# Fitting a nanobody to a 4VR domain

A cysteine midway along a strand marks this site, with a helix and a lysine-bearing loop nearby. The target is a bacterial 4-vinyl reductase (4VR) domain-containing protein, and the binder is a nanobody. All structures and binding effects here come from calculation, not experiment.

Target: MQLVLDHKFDQKTGRHFINDTQIVFHCHHFTTLYTQLAIDAGKTALLANVAEENFLKILTDYYKQHGIESLDDKIEIACQYYSAIGLGTLEVCFIGKYSGEVKSANSHIEMGWIKKWSKYDKSVNYIGCGYVAAMFSAIFDNPLNSFHVEETKSIVKGDEYTMFKVVKN

Starting nanobody: QVQLQESGGGLVQAGGSLRLSCAASAADIRDLIVGWYRQAPGKERAAAAAAFGRKRTSAADSVKGRFTISRDNAKNTVYLQMNSLKPEDTAVYYCAADDLDTDDGLYWGQGTQVTVSS

Backbone model:
């Protein structure tokens, strides 16, 4: 299944749209900045939850609008969308209704973090955690906050790749 | 309600092979996410391999390249082919199914013992 990514630029208003959602382009440094600000404010759970809420709506609306029903197609679309918005790559190692593991060998948030701040002793990809939680909820038709996601491997801690572990609450 | 029956366990020397079977009843395995889990003595049950979707499979890093999961739809059976077995593969192996249409949790088989001697 191939993601439909319909980009339009309305020159009259100066607005970009992806699949009728207005977007603003920015470099990956903004996601690193959002992450650093959330860490400094002690609001990393809020950052993950805001990311989850946004992406749950996006993926759920996409699946409904395009009649995406099979597990395989939902996985493919969710992984393709993560890459299409510039967050990196996802590889689903296992996915079920109660748990899963998702690998990210190319993580633009974490590579941006390393470039700006060097390696770190804690994982930082709260936006990625929110996305993966949204992905599981969208695929299995669960509400927000149905899945807990944590990084069990992290590129910023020196691991070869980032690994998200998913457990249903 | 899905029911699962494992078979094919036993004693094998290191470097050997076994094929585990998981026969399903009361549901078509094509409508399930089916996985193999294992529990070594004194350890928590952990995923070893899974089959999901039409042709997606996964394996834990510790068994990648050695274990292969496959399906026989005509027999409604999922197989775990285990090659190049090591003593650390000694465990009870469980088949589990996740039915996408229910919230009943995972359906588990009874388990089959695999013992790898050095």
């Amino acid at each position: 299944m191939q993601l439909v990514l319909d980009h339009k630029f309305d020159q009259k208003t100066g607005r970009h749209f992806i699949n009728d959602t207005q977007i603003v382009f920015h470099c990956h440094h903004f996601t690193t900045l959002y992450t650093q600000l959330a860490i400094d404010a002690g609001k990393t759970a809020l950052l993950a939850n805001v990311a989850e809420e946004n992406f749950l709506k996006i993926l759920t609306d996409y699946y409904k609008q395009h009649g995406i029903e099979s597990l395989d197609d939902k996985i493919e679309i969710a992984c393709q969308y993560y890459s299409a918005i510039g967050l990196g790559t996802l590889e689903v190692c296992f996915i079920g209704k109660y748990s899963g593991e998702v690998k990210s060998a190319n993580s633009h948030i974490e590579m941006g973090w390393i470039k700006k701040w060097s390696k770190y002793d804690k994982s930082v990809n709260y936006i990625g955690c929110g996305y993966v939680a949204a992905m599981f909820s969208a695929i299995f038709d669960n509400p927000l906050n149905s899945f807990h996601v944590e990084e069990t491997k992290s590129i910023v801690k020196g691991d070869e790749y980032t690994m998200f572990k998913v457990v249903k609450n | 309600q899905v029911q699962l029956q494992e078979s094919g366990g036993g004693l094998v020397q290191a470097g050997g092979s076994l094929r585990l079977s998981c026969a399903a009843s009361a549901a078509d395995i094509r409508d399930l996410i089916v996985g193999w889990y294992r529990q070594a003595p004194g350890k928590e049950r952990a995923a070893a391999a899974a089959a999901f979707g039409r042709k997606r499979t996964s394996a834990a890093d510790s068994v990648k390249g050695r274990f292969t999961i496959s399906r026989d739809n005509a027999k409604n059976t999922v197989y775990l082919q285990m090659n190049s077995l090591k003593p650390e593969d000694t465990a009870v192996y469980y088949c589990a199914a996740d039915d996408l249409d229910t919230d009943d949790g995972l359906y588990w088989g009874q388990g089959t013992q695999v013992t790898v001697s050095s």

Numbering runs sequentially along each chain, without an antibody scheme. Every edit is to the binder, and each variant is built on and compared with the current lead, initially the starting nanobody.

## 1. L106W

Problem: What does L106W do in CDR3?

Solution: Predicted binding is stronger, and this variant becomes the current lead. The starting design has no reliable placement on the target, whereas the variant docks with W106 grazing target Y98 and S99. So light a contact does not fully explain the gain.

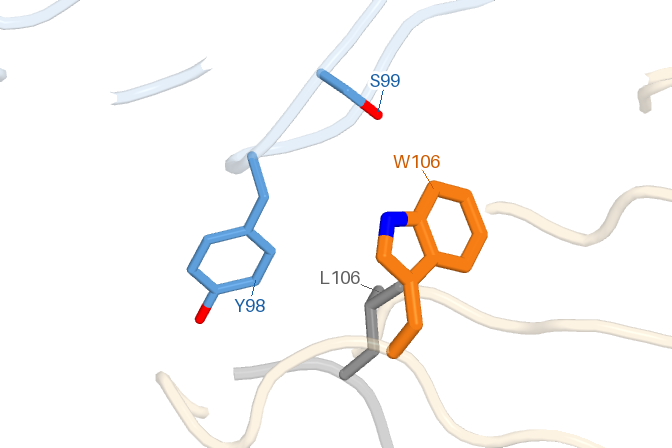
L106W beside target Y98 and S99, with the old side chain gray, the new one orange and target residues blue. Only one of the repeated predictions is pictured each time, with dashes for its possible hydrogen bonds; some don't hold up in repeat predictions, and the text doesn't count them.

## 2. I33P/G53M/D98N

Problem: How does I33P/G53M/D98N, spanning all three CDRs, fare?

Solution: Predicted binding is far weaker, with no dependable docking. In the current lead, I33 rests against target L71 and I95, G53 skims target L71 and D72, and D98 forms a salt bridge with target K97. Asparagine removes that charge and proline restricts the backbone, so either could contribute.

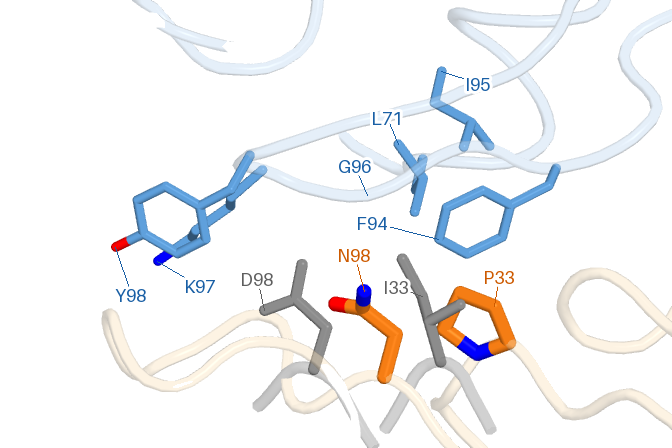
D98N and I33P with target L71, I95, K97 and Y98.

## 3. S58T

Problem: What follows from adding a methyl group to CDR2 with S58T?

Solution: Predicted binding is about the same, so the current lead stays. Both side chains touch target C93 and hydrogen-bond to its backbone. Elsewhere, binder R54 gains salt bridges to target D72 and D73 while binder D103 loses its bridge to target K97, changes that may offset each other.

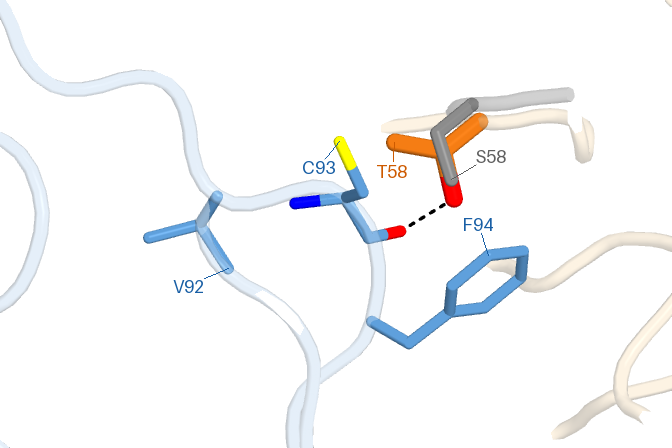
S58T beside target V92, C93 and F94.

## 4. A50L/R56K/D103F

Problem: What happens with A50L/R56K in CDR2 plus D103F in CDR3?

Solution: The variant has much weaker predicted binding and cannot be placed reliably. Previously, A50 touches target F94, while R56 and D103 form salt bridges with target D72 and K97, respectively. Leucine may crowd the target and phenylalanine cannot pair with lysine, but neither effect is isolated.

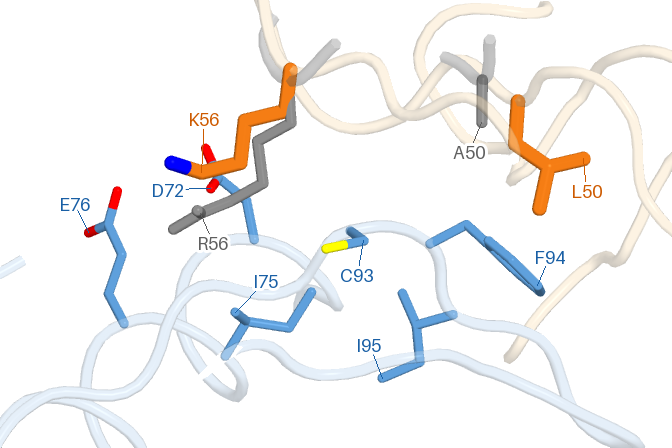
R56K and A50L with target D72, I75, F94 and I95.

## 5. G53H/D98P/D99L

Problem: What is the effect of G53H/D98P/D99L?

Solution: Far weaker binding is predicted, and the docking becomes uncertain. In the current lead, binder D98 and D99 both hydrogen-bond to target K97, the latter through its backbone. Proline could distort this stretch of CDR3, and histidine adds bulk near target L71 and D72.

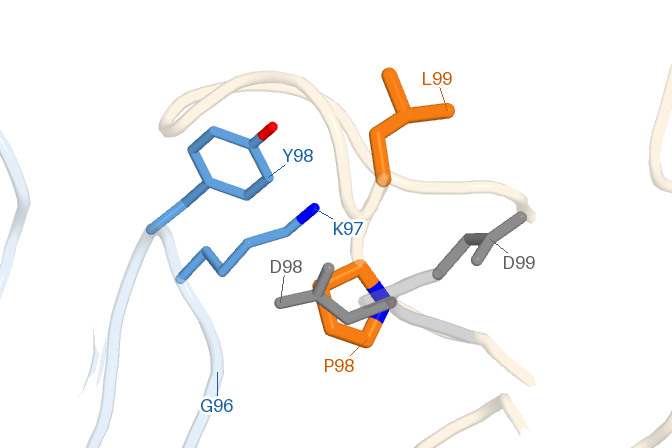
D98P and D99L laid onto the earlier design's pose, near target G96, K97 and Y98.

## 6. R54Y/S58R/D98G

Problem: How does R54Y/S58R/D98G compare?

Solution: Predicted binding is much weaker, without a trustworthy pose. Before editing, R54 bonds through its backbone to target D72, S58 bonds to the backbone of target C93, and D98 holds target K97. Arginine may be too long for serine's place, and glycine has no side chain to replace aspartate's.

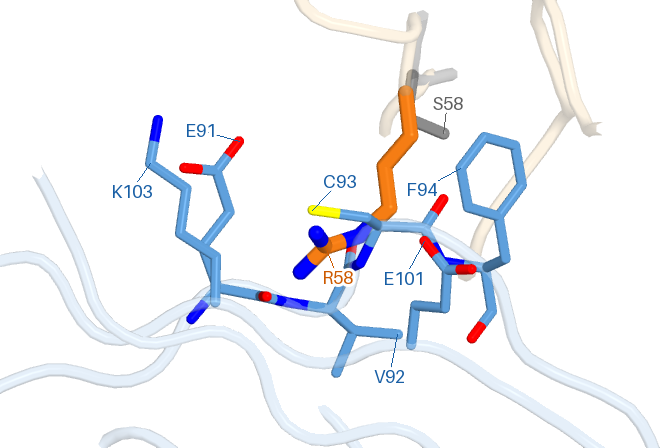
S58R laid onto the earlier design's pose, near target V92, C93 and F94.

## 7. R54E/S58T/W106Q

Problem: What comes of R54E/S58T in CDR2 together with W106Q in CDR3?

Solution: Predicted binding is far stronger, and all three edits enter the current lead. Q106 lies against target Y98, which tryptophan only grazed. T58 brushes target V92 through I95, while E54 loses arginine's backbone bond to target D72 and makes no lasting contact.

Binder I33 trades target I95 for G96 and F140, and binder Y37 reaches target F94, suggesting that the nanobody settles differently. S58T alone made little difference, and the credit cannot be assigned to any one edit.

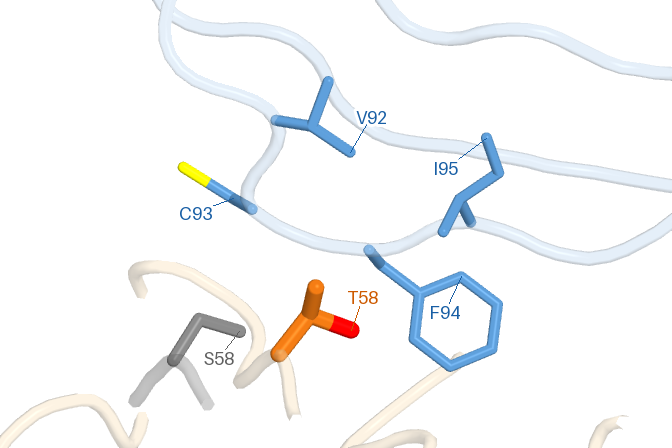
S58T alongside target V92, C93, F94 and I95.

## 8. D98F

Problem: What does D98F do on its own in CDR3?

Solution: It makes predicted binding far weaker and leaves no reliable pose. Binder D98 nestles against target K97 and Y98 and hydrogen-bonds to the K97 backbone, which a phenylalanine side chain cannot do. A small, acidic hydrogen-bond acceptor probably matters here, consistent with the earlier variants carrying asparagine, proline or glycine.

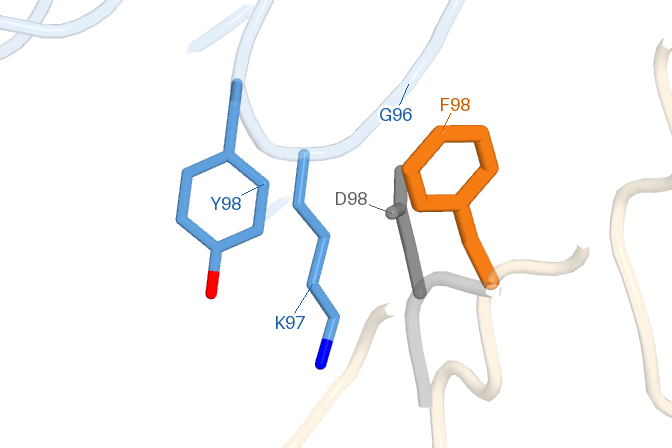
D98F beside target G96, K97 and Y98.

## 9. T58E/T102D/G105Y

Problem: Where does T58E/T102D/G105Y take the design?

Solution: Much weaker binding is predicted, with no settled placement. In the current lead, T58 skims the target strand, and the backbones of T102 and G105 bond to target K97 and Y98, respectively. Glutamate may suit the largely nonpolar strand poorly, and tyrosine may disturb a glycine-dependent loop shape.

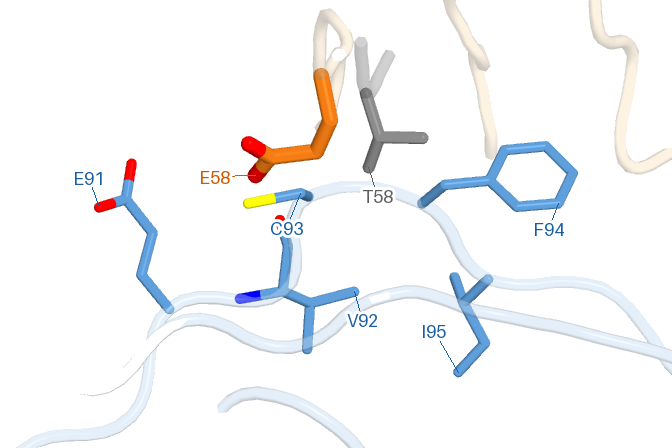
T58E near target E91 through I95.

## 10. F52Y/A59G/D98L

Problem: What results from F52Y/A59G/D98L?

Solution: Predicted binding is far weaker, and no convincing pose emerges. Beforehand, F52 sits against target L71, I75 and I95, and A59 pairs backbone to backbone with target C93. Losing binder D98's hydrogen bond could suffice, as D98F suggests, so the other edits cannot be judged separately.

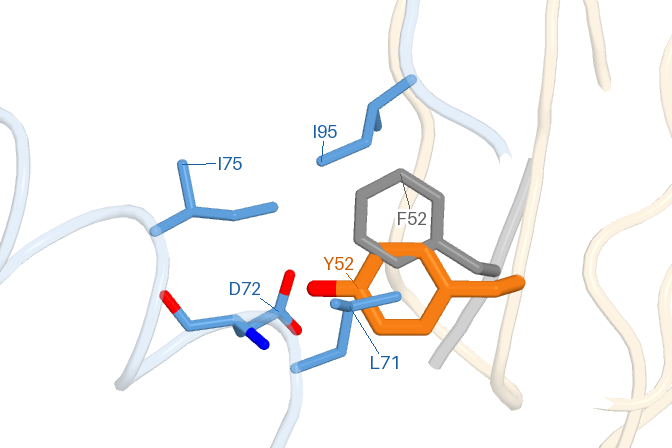
F52Y laid onto the earlier design's pose, with target L71, D72, I75 and I95.

## 11. G53P/A59I/G105E

Problem: How does the interface respond to G53P/A59I/G105E?

Solution: Predicted binding is much weaker, although the variant still docks. I59 keeps the backbone bond to target C93, and position 53 makes no steady contact either way. E105 loses glycine's backbone bond to target Y98, binder D104 gains one, and binder I33 leaves target G96. These modest shifts hardly explain the loss; replacing two glycines may strain the loops.

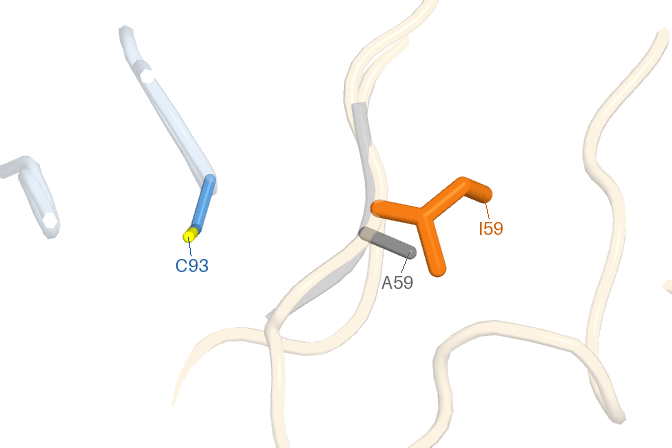
A59I beside target C93.

## 12. F52T

Problem: What does exchanging a ring for a small polar group, F52T, do in CDR2?

Solution: Predicted binding is stronger, and F52T joins the current lead. Threonine gives up target I75 and I95 but keeps L71 and adds a hydrogen bond to D72. Binder A50 now reaches target I95 and binder E54 bonds to target S70, though binder R56 loses its salt bridge to target D72. The smaller side chain probably lets CDR2 sit closer.

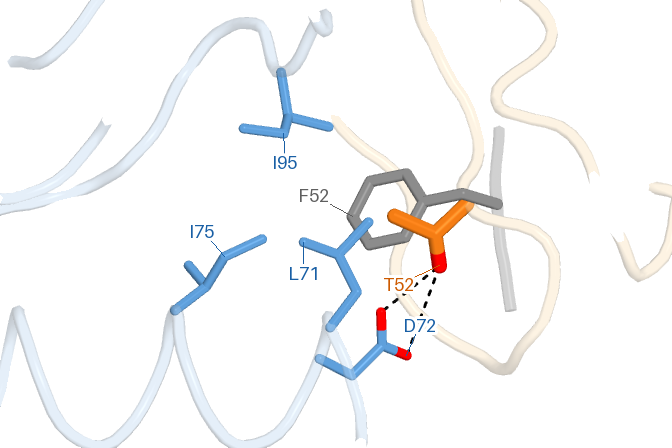
F52T with target L71, D72, I75 and I95.

## 13. D101G

Problem: What happens when D101G removes a CDR3 side chain?

Solution: Predicted binding is essentially unchanged, and the edit is not kept. Aspartate only brushes target K97, and glycine makes no lasting contact. Binder D61 also loses its salt bridge to target K103, apparently at little cost.

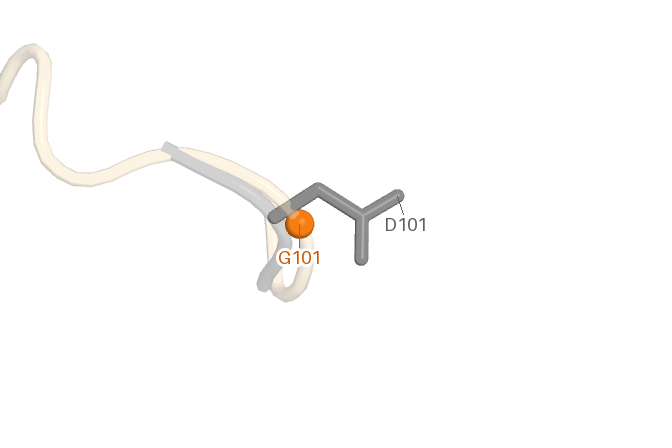
D101G, with no target residue close enough to draw.

## 14. D99Y

Problem: What does D99Y change in CDR3?

Solution: Predicted binding stays about level, so the current lead remains. Tyrosine preserves aspartate's bond to target K97, which uses the binder backbone and so probably tolerates a different side chain. Binder L100 loses target L71 and F140, while binder D61 gains a backbone bond to target E101.

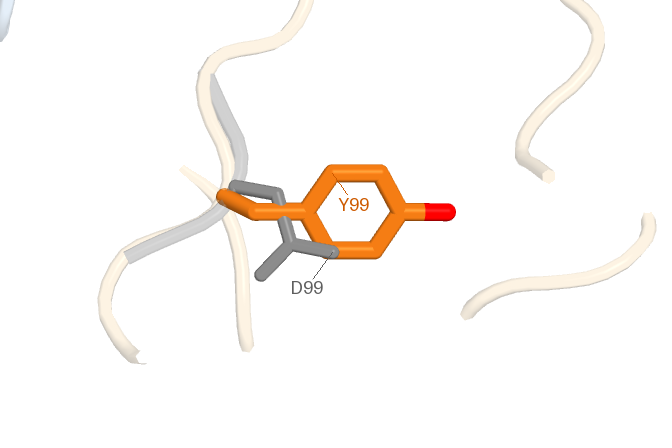
D99Y, with no target residue near enough to show.

## 15. T52R

Problem: What does a positive charge from T52R do in CDR2?

Solution: Predicted binding is far weaker, and threonine stays. R52 still touches target L71, and both it and binder R56 form salt bridges with target D72. However, binder A50 loses target I95 and binder E54 loses target S70, both contacts gained with F52T. The long side chain seems to displace CDR2, costing more than the charge pairs return.

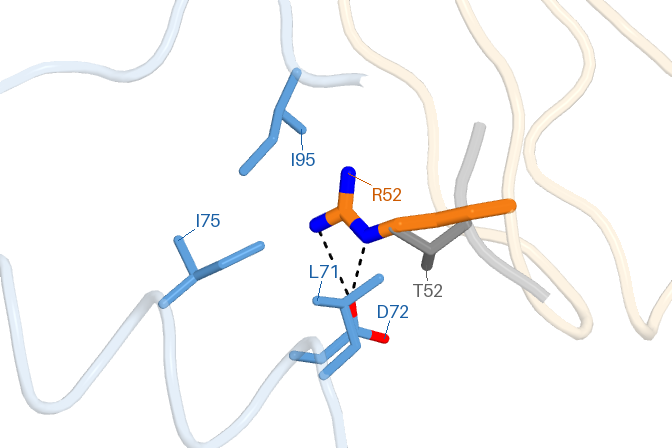
T52R with target L71, D72, I75 and I95.

## The resulting design

The best design overall is variant 12, carrying F52T/R54E/S58T/L106Q relative to the start. Its predicted binding is far stronger, and its interface is modelled with confidence.

Final nanobody: QVQLQESGGGLVQAGGSLRLSCAASAADIRDLIVGWYRQAPGKERAAAAAATGEKRTTAADSVKGRFTISRDNAKNTVYLQMNSLKPEDTAVYYCAADDLDTDDGQYWGQGTQVTVSS

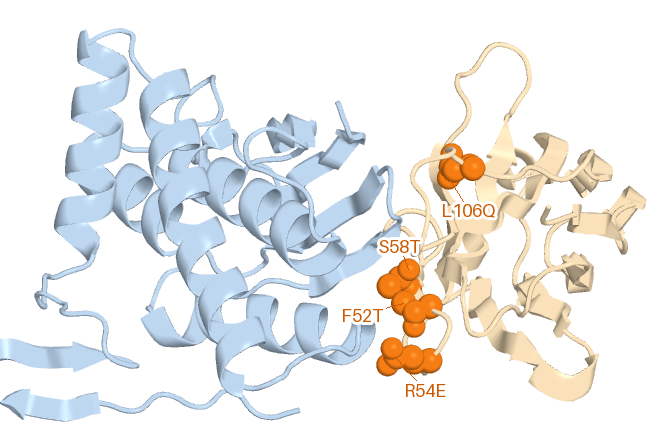
The whole final complex, with the target pale blue, the binder pale orange and side chains that differ from the start as orange spheres.

## What this target wants

At the target's K97–Y98 loop, the predictions favor aspartate at binder position 98, supported by backbone bonds from binder D99, T102 and G105. Binder Q106 lies against target Y98, and binder D103 pairs with target K97 and K168. Binder positions 99 and 101 each tolerate the one substitution tested alone.

Along the target strand, the favored design places compact A50 and T58 against target F94 and I95, with binder Y37 also meeting F94 and the backbones of binder A59 and A60 bonding to target C93. Nonpolar binder I33 and L100 cover target L71 and F140. Beside target D72, small, hydrogen-bonding threonine is preferred at binder position 52.

The predictions argue against replacing binder D98 or putting arginine at position 52, despite the added salt bridges. Long charged side chains at binder position 58 and replacements for binder G53 or G105 also look risky, though that evidence comes only from combined edits.